Q: What surface of the target does the binder cover?

A: The target is a citrus protein containing a 25S rRNA (uridine-N(3))-methyltransferase BMT5-like domain. The binder, a 71-residue minibinder, lays two helices across an exposed strand, the neighboring helices and loops, and the N-terminal tail. Every structure and change in binding described here is predicted, not measured.

Q: These are the starting sequences.

Target: METETEKWSNHYSSKQRILLVGEGDFSFSLCLAREFGFAHNMVATCLDTQETIANKYSNAVDNVRELEERGCLVFYGVDAMQMSQHFFLRTHKFDRVIYNFPHVGFIFRENSYCQIQLNKELVKGFLRNAKLLLKEENGEIHVTHKEGDPYNKWELVKKAEKIGLTLQEVVPFCKQDYPGYDNKRAQGYLSDAPFHIGDSSTYKFRLFPQNGK

Binder: NREKRKLRRKLQDLQKQLQQIQEIIAAFEEYLASNGNSPEAKQYRHQLRLRKRRLQKVMRAIEEVRRKLSQ

Computed backbone of the complex, before any changes:
């Protein structure tokens, strides 16, 4: 039963109120919760129902059980494009809203116009909803996103800026910084090949940018 | 002294945790009062039980710290 001592996992603190969006097997949320020891300030969500997650990922049931034991709230069936209307989320503000590798699923080829438009709509809808759930003074939205073609065509930064968010920082994403995180969300046509680490970054957005901190 | 300052910081942290747990419980109870037959209700009742158990633990920890500070 802890704790006054602040713990850090990379960009995230155990004292920050953190919303995790679009989880698959919940391994990223669990990585943070394990580093923090207790996850009382964490809310982790996924689009799929509890039944679907249990069928898709053999480890998800155990991951969620451990998350809940550590104090994390878990919600299923949460659509990132509508989450600001969720009964619990709509009355809360977060220090961090995290969406790793947002993706609609492979409906068309990754570089096709239709697939890119679907992914652009997902990111646009997510950013609008996340903005409404963000604490004004220190709130940050973190999107981990692949670099290069065709991912640059999603225009993530332009979409964020159009709704009044400011890009604060872009940092390379390194999966090894998150022990136990299963990056199968990046599996599509990209594998765990060596160049994968250099192909992704975490984009950090704020409502009110911090200059010369 | 340093020991009492540590206890006061712990008390403040526990009181913040208590407030957060109470808000969560209230939100779930309000939802379930109107949506007790929803597909999500079983999962939310599970989450509510976990939060009520933690509430009791936090309340006992607060009582213990307050007792130590009054000495």
């Amino acid at each position: 039963m802890e704790t006054e001592t602040e713990k850090w996992s990379n960009h995230y603190s155990s004292k920050q109120r953190i919303l995790l969006v679009g989880e698959g097997d919940f391994s990223f949320s669990l990585c943070l919760a394990r580093e923090f020891g207790f996850a009382h300030n964490m809310v982790a969500t996924c689009l799929d129902t509890q039944e679907t997650i249990a069928n898709k990922y053999s480890n998800a049931v155990d991951n969620v059980r451990e998350l809940e034991e550590r104090g994390c709230l878990v919600f299923y069936g949460v659509d990132a494009m509508q989450m600001s209307q969720h009964f619990f989320l709509r009355t809360h503000k977060f220090d961090r809203v995290i969406y790793n590798f947002p993706h609609v699923g492979f409906i068309f080829r990754e570089n096709s116009y239709c697939q890119i438009q679907l992914n652009k709509e997902l990111v646009k809808g997510f950013l609008r909803n996340a903005k409404l759930l963000l604490k004004e003074e220190n709130g940050e939205i973190h999107v981990t996103h692949k670099e290069g073609d065709p991912y640059n065509k999603w225009e993530l930064v332009k979409k964020a800026e159009k709704i009044g968010l400011t890009l604060q920082e872009v940092v390379p994403f390194c999966k090894q910084d998150y022990p136990g995180y299963d990056n199968k969300r990046a599996q599509g046509y990209l594998s765990d090949a060596p160049f994968h680490i250099g192909d992704s970054s975490t984009y950090k957005f704020r409502l009110f940018p911090q200059n010369g901190k | 002294n340093r020991e009492k300052r540590k206890l006061r910081r712990k008390l403040q942290d526990l009181q913040k945790q208590l407030q957060q747990i109470q808000e969560i419980i209230a939100a779930f109870e309000e939802y379930l009062a109107s949506n007790g037959n929803s597909p999500e209700a079983k999962q939310y009742r599970h989450q509510l039980r976990l939060r009520k158990r933690r509430l009791q633990k936090v309340m006992r920890a607060i009582e213990e710290v307050r007792r130590k500070l009054s000495q």

How does R54I fare, in the binder's second helix?

A: The calculation strongly disfavors it. Binder Arg54 lies against target His40 and hydrogen-bonds to it, whereas the isoleucine design has no reliable placement. A short, branched side chain may be unable to reach that loop.

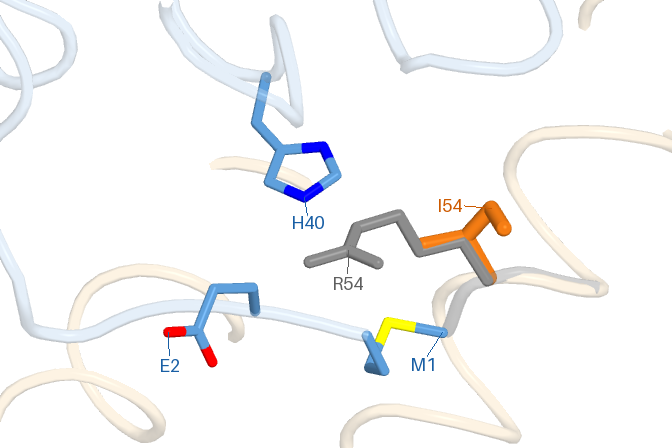
R54I laid onto the parent's pose near target Met1, Glu2 and His40, with the old side chain gray, the new one orange and target residues blue. These views use one predicted model apiece and draw its polar contacts as dashes; a bond that most other predictions lack is treated as absent in the text.

Q: What about A27I, in the first helix?

A: The modelled interface improves, and this design becomes the parent sequence. Binder Ala27 touches target Phe88, while isoleucine reaches Phe87 too, probably filling nonpolar space beside the rings. Binder Glu30 also meets Phe87, and binder Gln43 moves its hydrogen bond from the backbone of target Val74 to that of Tyr76.

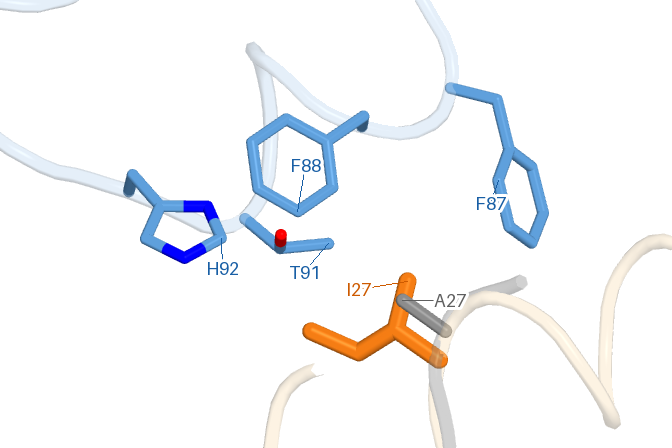
A27I beside target Phe87, Phe88, Thr91 and His92.

Q: And I27M together with R51Y?

A: The pair is heavily disfavored by the calculation. Binder Met27 keeps target Phe88 but trades Phe87 for Thr91 and His92. In the second helix, binder Tyr51 retains arginine's contact with target Leu73 and its hydrogen bond to the Gly71 backbone. Either the shifted packing or the lost charge could matter, and the substitutions cannot be judged separately.

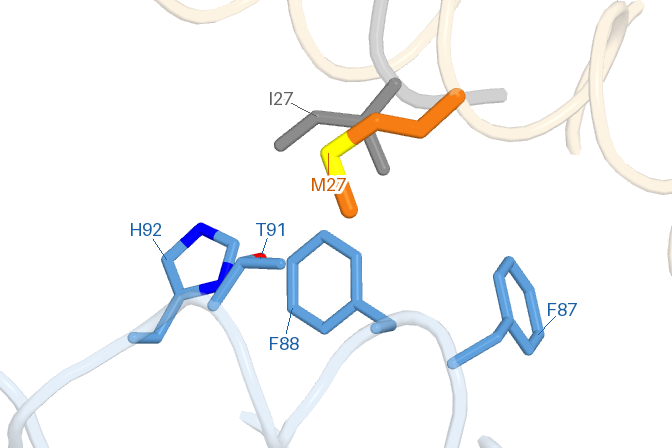
I27M with target Phe87, Phe88, Thr91 and His92.

Q: What does I27W do?

A: The modelled interface deteriorates sharply. Tryptophan still touches target Phe87 and Phe88, but binder Phe28 loses Phe88, and binder Gln43 and His46 lose hydrogen bonds to target Tyr76 and Glu68, respectively. The large ring may crowd the patch and unsettle its neighbors.

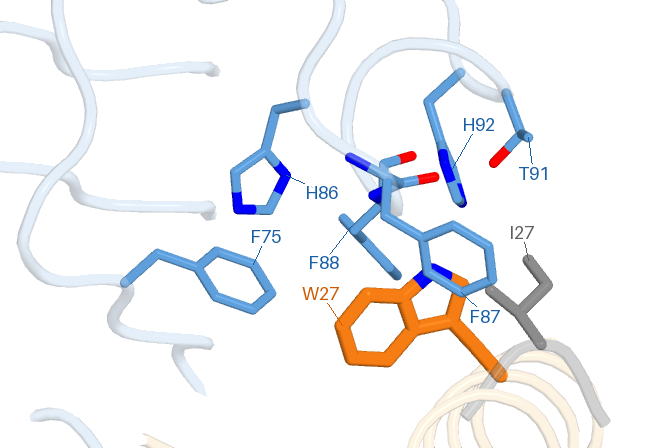
I27W among target Phe75, His86, Phe87, Phe88, Thr91 and His92.

Q: How do K10L and F28K behave together, both in the first helix?

A: The calculation disfavors them by a wide margin, and no dependable bound arrangement emerges. In the parent sequence, binder Lys10 touches target Met1 and Thr3 and hydrogen-bonds to the Met1 backbone, while binder Phe28 rests on target Leu73, Phe75 and Phe88. Placing a charge in that greasy patch is plausibly costly, though removing the lysine at 10 could contribute.

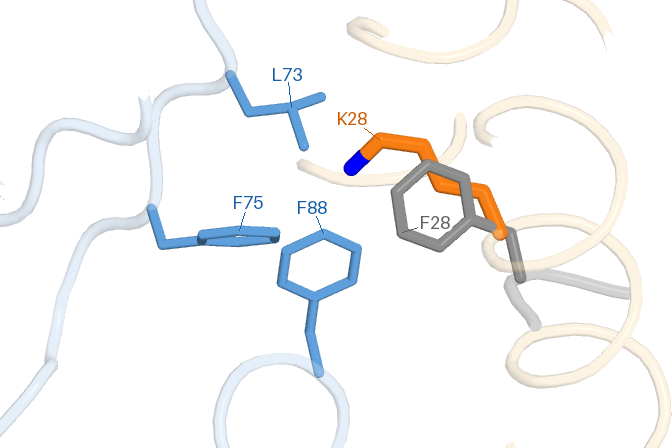
F28K facing target Leu73, Phe75 and Phe88.

Q: What happens with L50V, in the second helix?

A: There is a large deterioration in the modelled interface. Binder Leu50 leans on target Glu68, which valine only grazes, and binder His46 stops nestling against that glutamate. Valine's shorter reach and poorer fit to a helix are both possible causes.

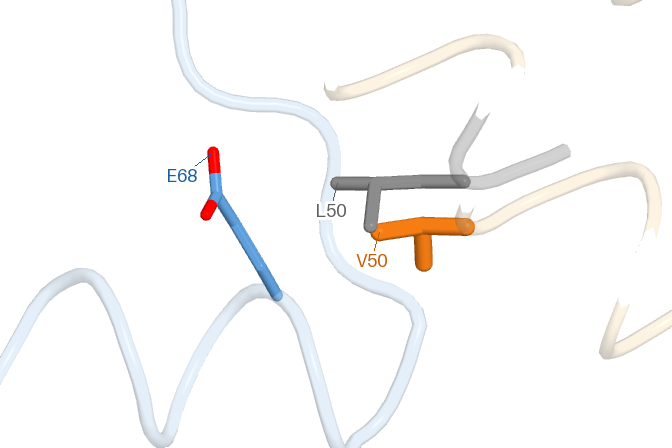
L50V next to target Glu68.

Q: And Y44F, earlier in that helix?

A: It is strongly disfavored by the calculation. Binder Tyr44 contacts target Phe75, and phenylalanine keeps that contact while adding His86 and Phe87. The contacts do not explain the result, since the deleted hydroxyl has no evident partner on the target.

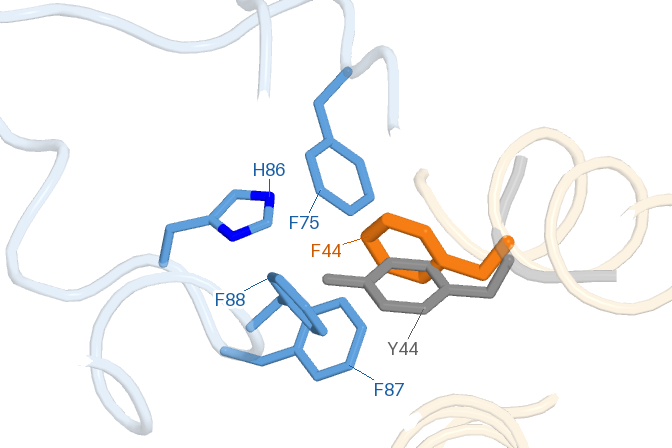
Y44F near target Phe75, His86, Phe87 and Phe88.

Q: How does L50I compare with the parent sequence?

A: The modelled interface deteriorates greatly. Isoleucine maintains contact with target Glu68, yet binder His46 again loses its packing there, and binder Gln43 loses its bond to target Tyr76. Valine and isoleucine both branch right beside the backbone, suggesting that this position depends on shape as well as size.

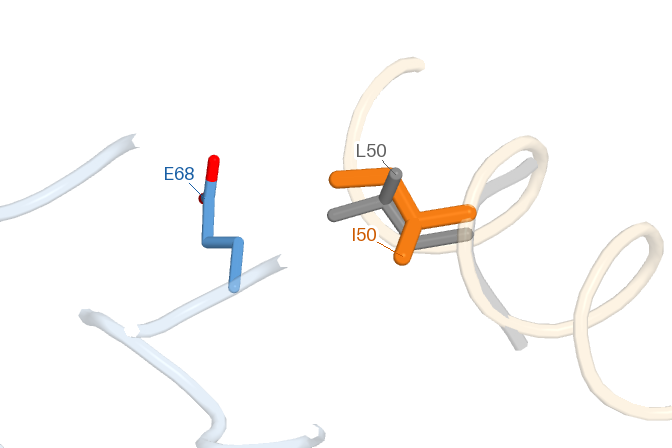
L50I beside target Glu68.

Q: What about Q47R with K68N, both in the second helix?

A: The calculation weighs heavily against this design. Binder Gln47 hydrogen-bonds to target Glu68 and the Val74 backbone and touches Leu73. Arginine keeps the backbone bond and forms a salt bridge with Glu68, but leaves Leu73, and binder His46 loses its own bond to Glu68. Binder residue 68 has no lasting target contact before or after. Arginine may disturb the polar network, though this pair does not isolate its effect.

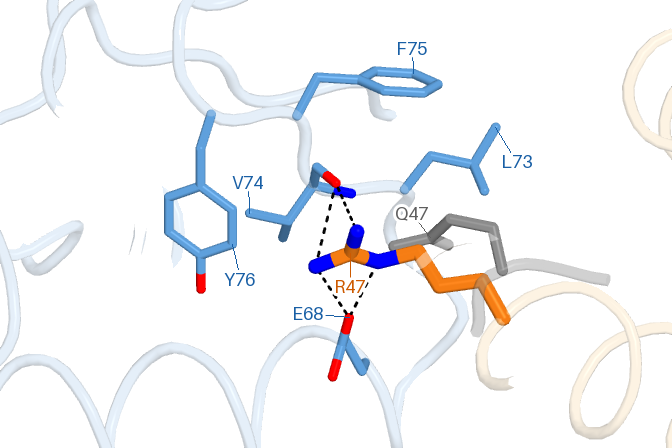
Q47R with target Glu68, Leu73, Val74, Phe75 and Tyr76.

Q: What comes of Y31Q, in the first helix?

A: The modelled interface is essentially unchanged, and the parent sequence stays. Glutamine touches target Phe87 as tyrosine does. Binder Glu30 gives up that ring while binder Phe28 gains it, so an aromatic side chain at 31 appears dispensable.

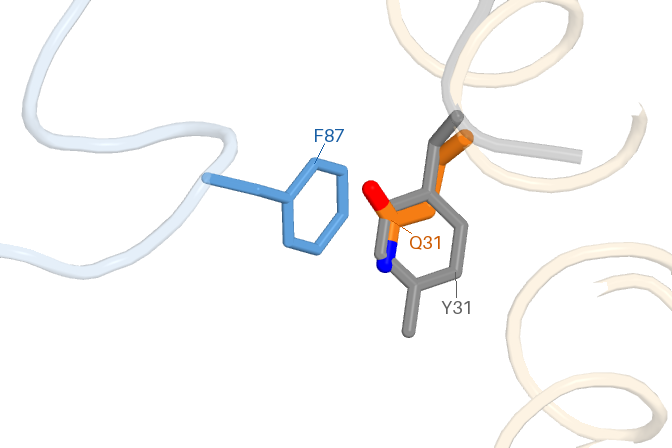
Y31Q against target Phe87.

Q: And Q47R alone?

A: It is sharply disfavored by the calculation, with no trustworthy docking position. Arginine is therefore enough to cause a large predicted loss without K68N. Glutamine's compact amide probably fits between target Glu68 and the Val74 backbone in a way the longer, charged group cannot.

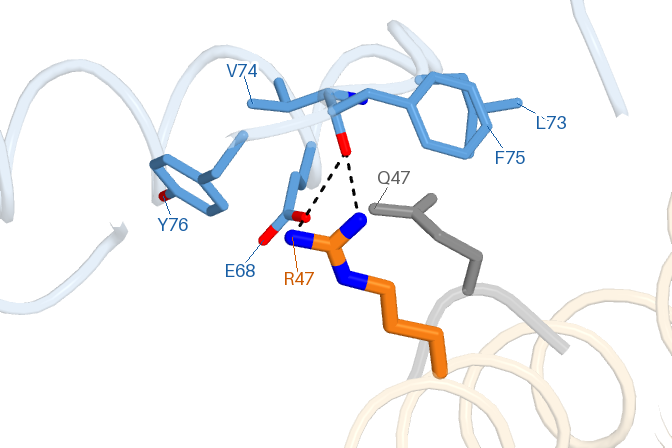
Q47R near target Glu68, Leu73, Val74, Phe75 and Tyr76.

Q: How does Q17R fare, in the first helix?

A: The calculation favors it, making this the new parent sequence, with A27I retained. Binder Gln17 only brushes target Glu4 and His40. Arginine settles against both and forms a salt bridge with Glu4, so its length and positive charge seem suited to the acidic tail.

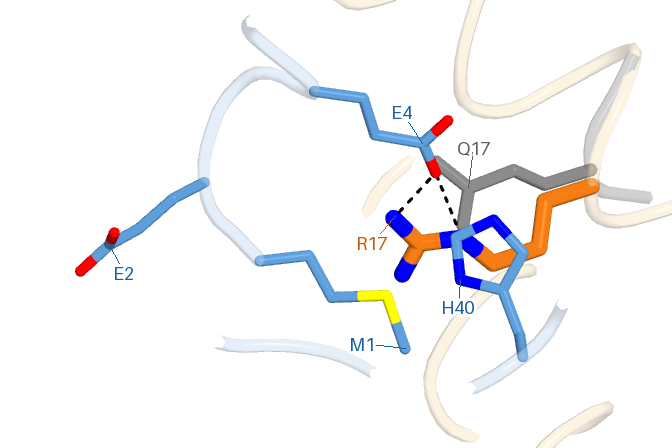
Q17R with target Met1, Glu2, Glu4 and His40.

Q: What does F28A do?

A: The modelled interface deteriorates. Alanine holds none of binder Phe28's contacts with target Leu73, Phe75 and Phe88. New hydrogen bonds, from binder Gln20 to target Asn41 and binder Arg51 to the target Cys72 backbone, apparently cannot make up for the missing ring.

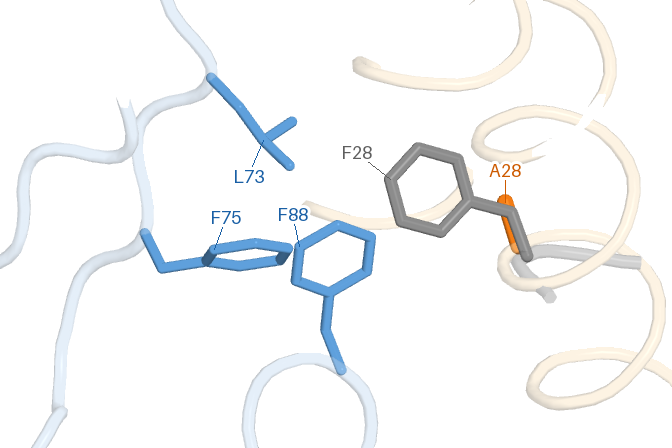
F28A opposite target Leu73, Phe75 and Phe88.

Q: What about D13F with R54W, one in each helix?

A: This design is favored by the calculation and becomes the parent sequence. Binder Asp13 sits close to the similarly charged target Glu4; phenylalanine removes that likely repulsion and lies along Glu2, Thr3 and Glu4. Binder Arg54, which in the preceding parent hydrogen-bonds to the target Glu69 backbone, gives way to a tryptophan spanning target Phe38, His40 and Gly71.

Binder Arg9 also gains a salt bridge with target Glu4, while binder Arg17 gains one with Glu2 and a hydrogen bond to Asn41. Both substitutions make chemical sense, but neither can be credited alone.

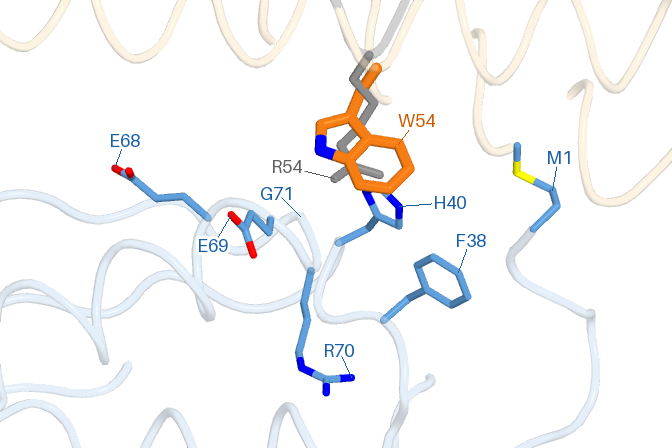
R54W among target Met1, Phe38, His40, Glu68, Glu69, Arg70 and Gly71.

Q: And I27L?

A: The calculation is about indifferent, so isoleucine stays. Binder Ile27 now touches target Phe87, Phe88 and Thr91, whereas leucine keeps only Phe88. A medium-sized aliphatic side chain seems to matter more than the exact contacts.

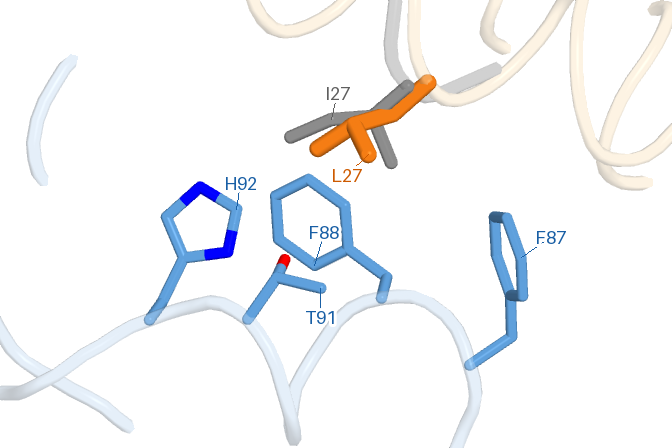
I27L beside target Phe87, Phe88, Thr91 and His92.

Q: Which design is best overall?

A: The one carrying D13F, Q17R, A27I and R54W. Its modelled interface is much improved over the start and is predicted with confidence.

Final binder: NREKRKLRRKLQFLQKRLQQIQEIIAIFEEYLASNGNSPEAKQYRHQLRLRKRWLQKVMRAIEEVRRKLSQ

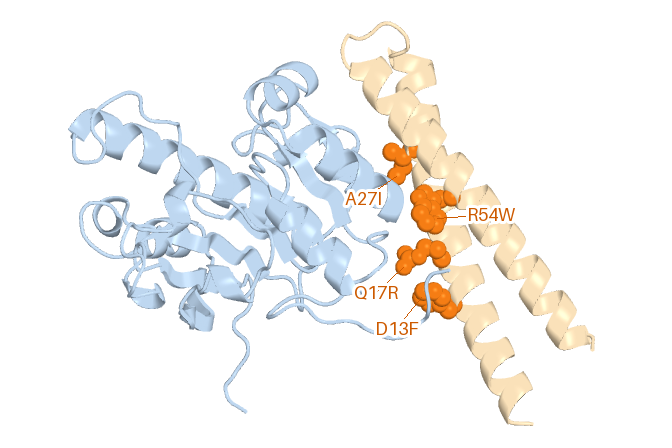
The whole final complex, with the target pale blue, the binder pale orange and side chains that differ from the start as orange spheres.

Q: What does this target want from a binder?

A: The predictions favor nonpolar cover for target Leu73, Phe75, Phe87 and Phe88, with phenylalanine at binder position 28 and isoleucine or leucine at 27. Position 31 tolerates tyrosine or glutamine. Along the target strand and Glu68, they favor keeping binder Tyr44, Gln47 and Leu50, with Gln43, His46 and Arg51 supplying further hydrogen bonds.

Toward the target's acidic tail and His40 loop, they favor arginine at binder position 17 and, as a pair, phenylalanine at 13 and tryptophan at 54.

They disfavor tryptophan at 27, alanine at 28, phenylalanine at 44, arginine at 47, valine or isoleucine at 50, and isoleucine at 54. The combinations I27M with R51Y and K10L with F28K are also predicted to be poor choices.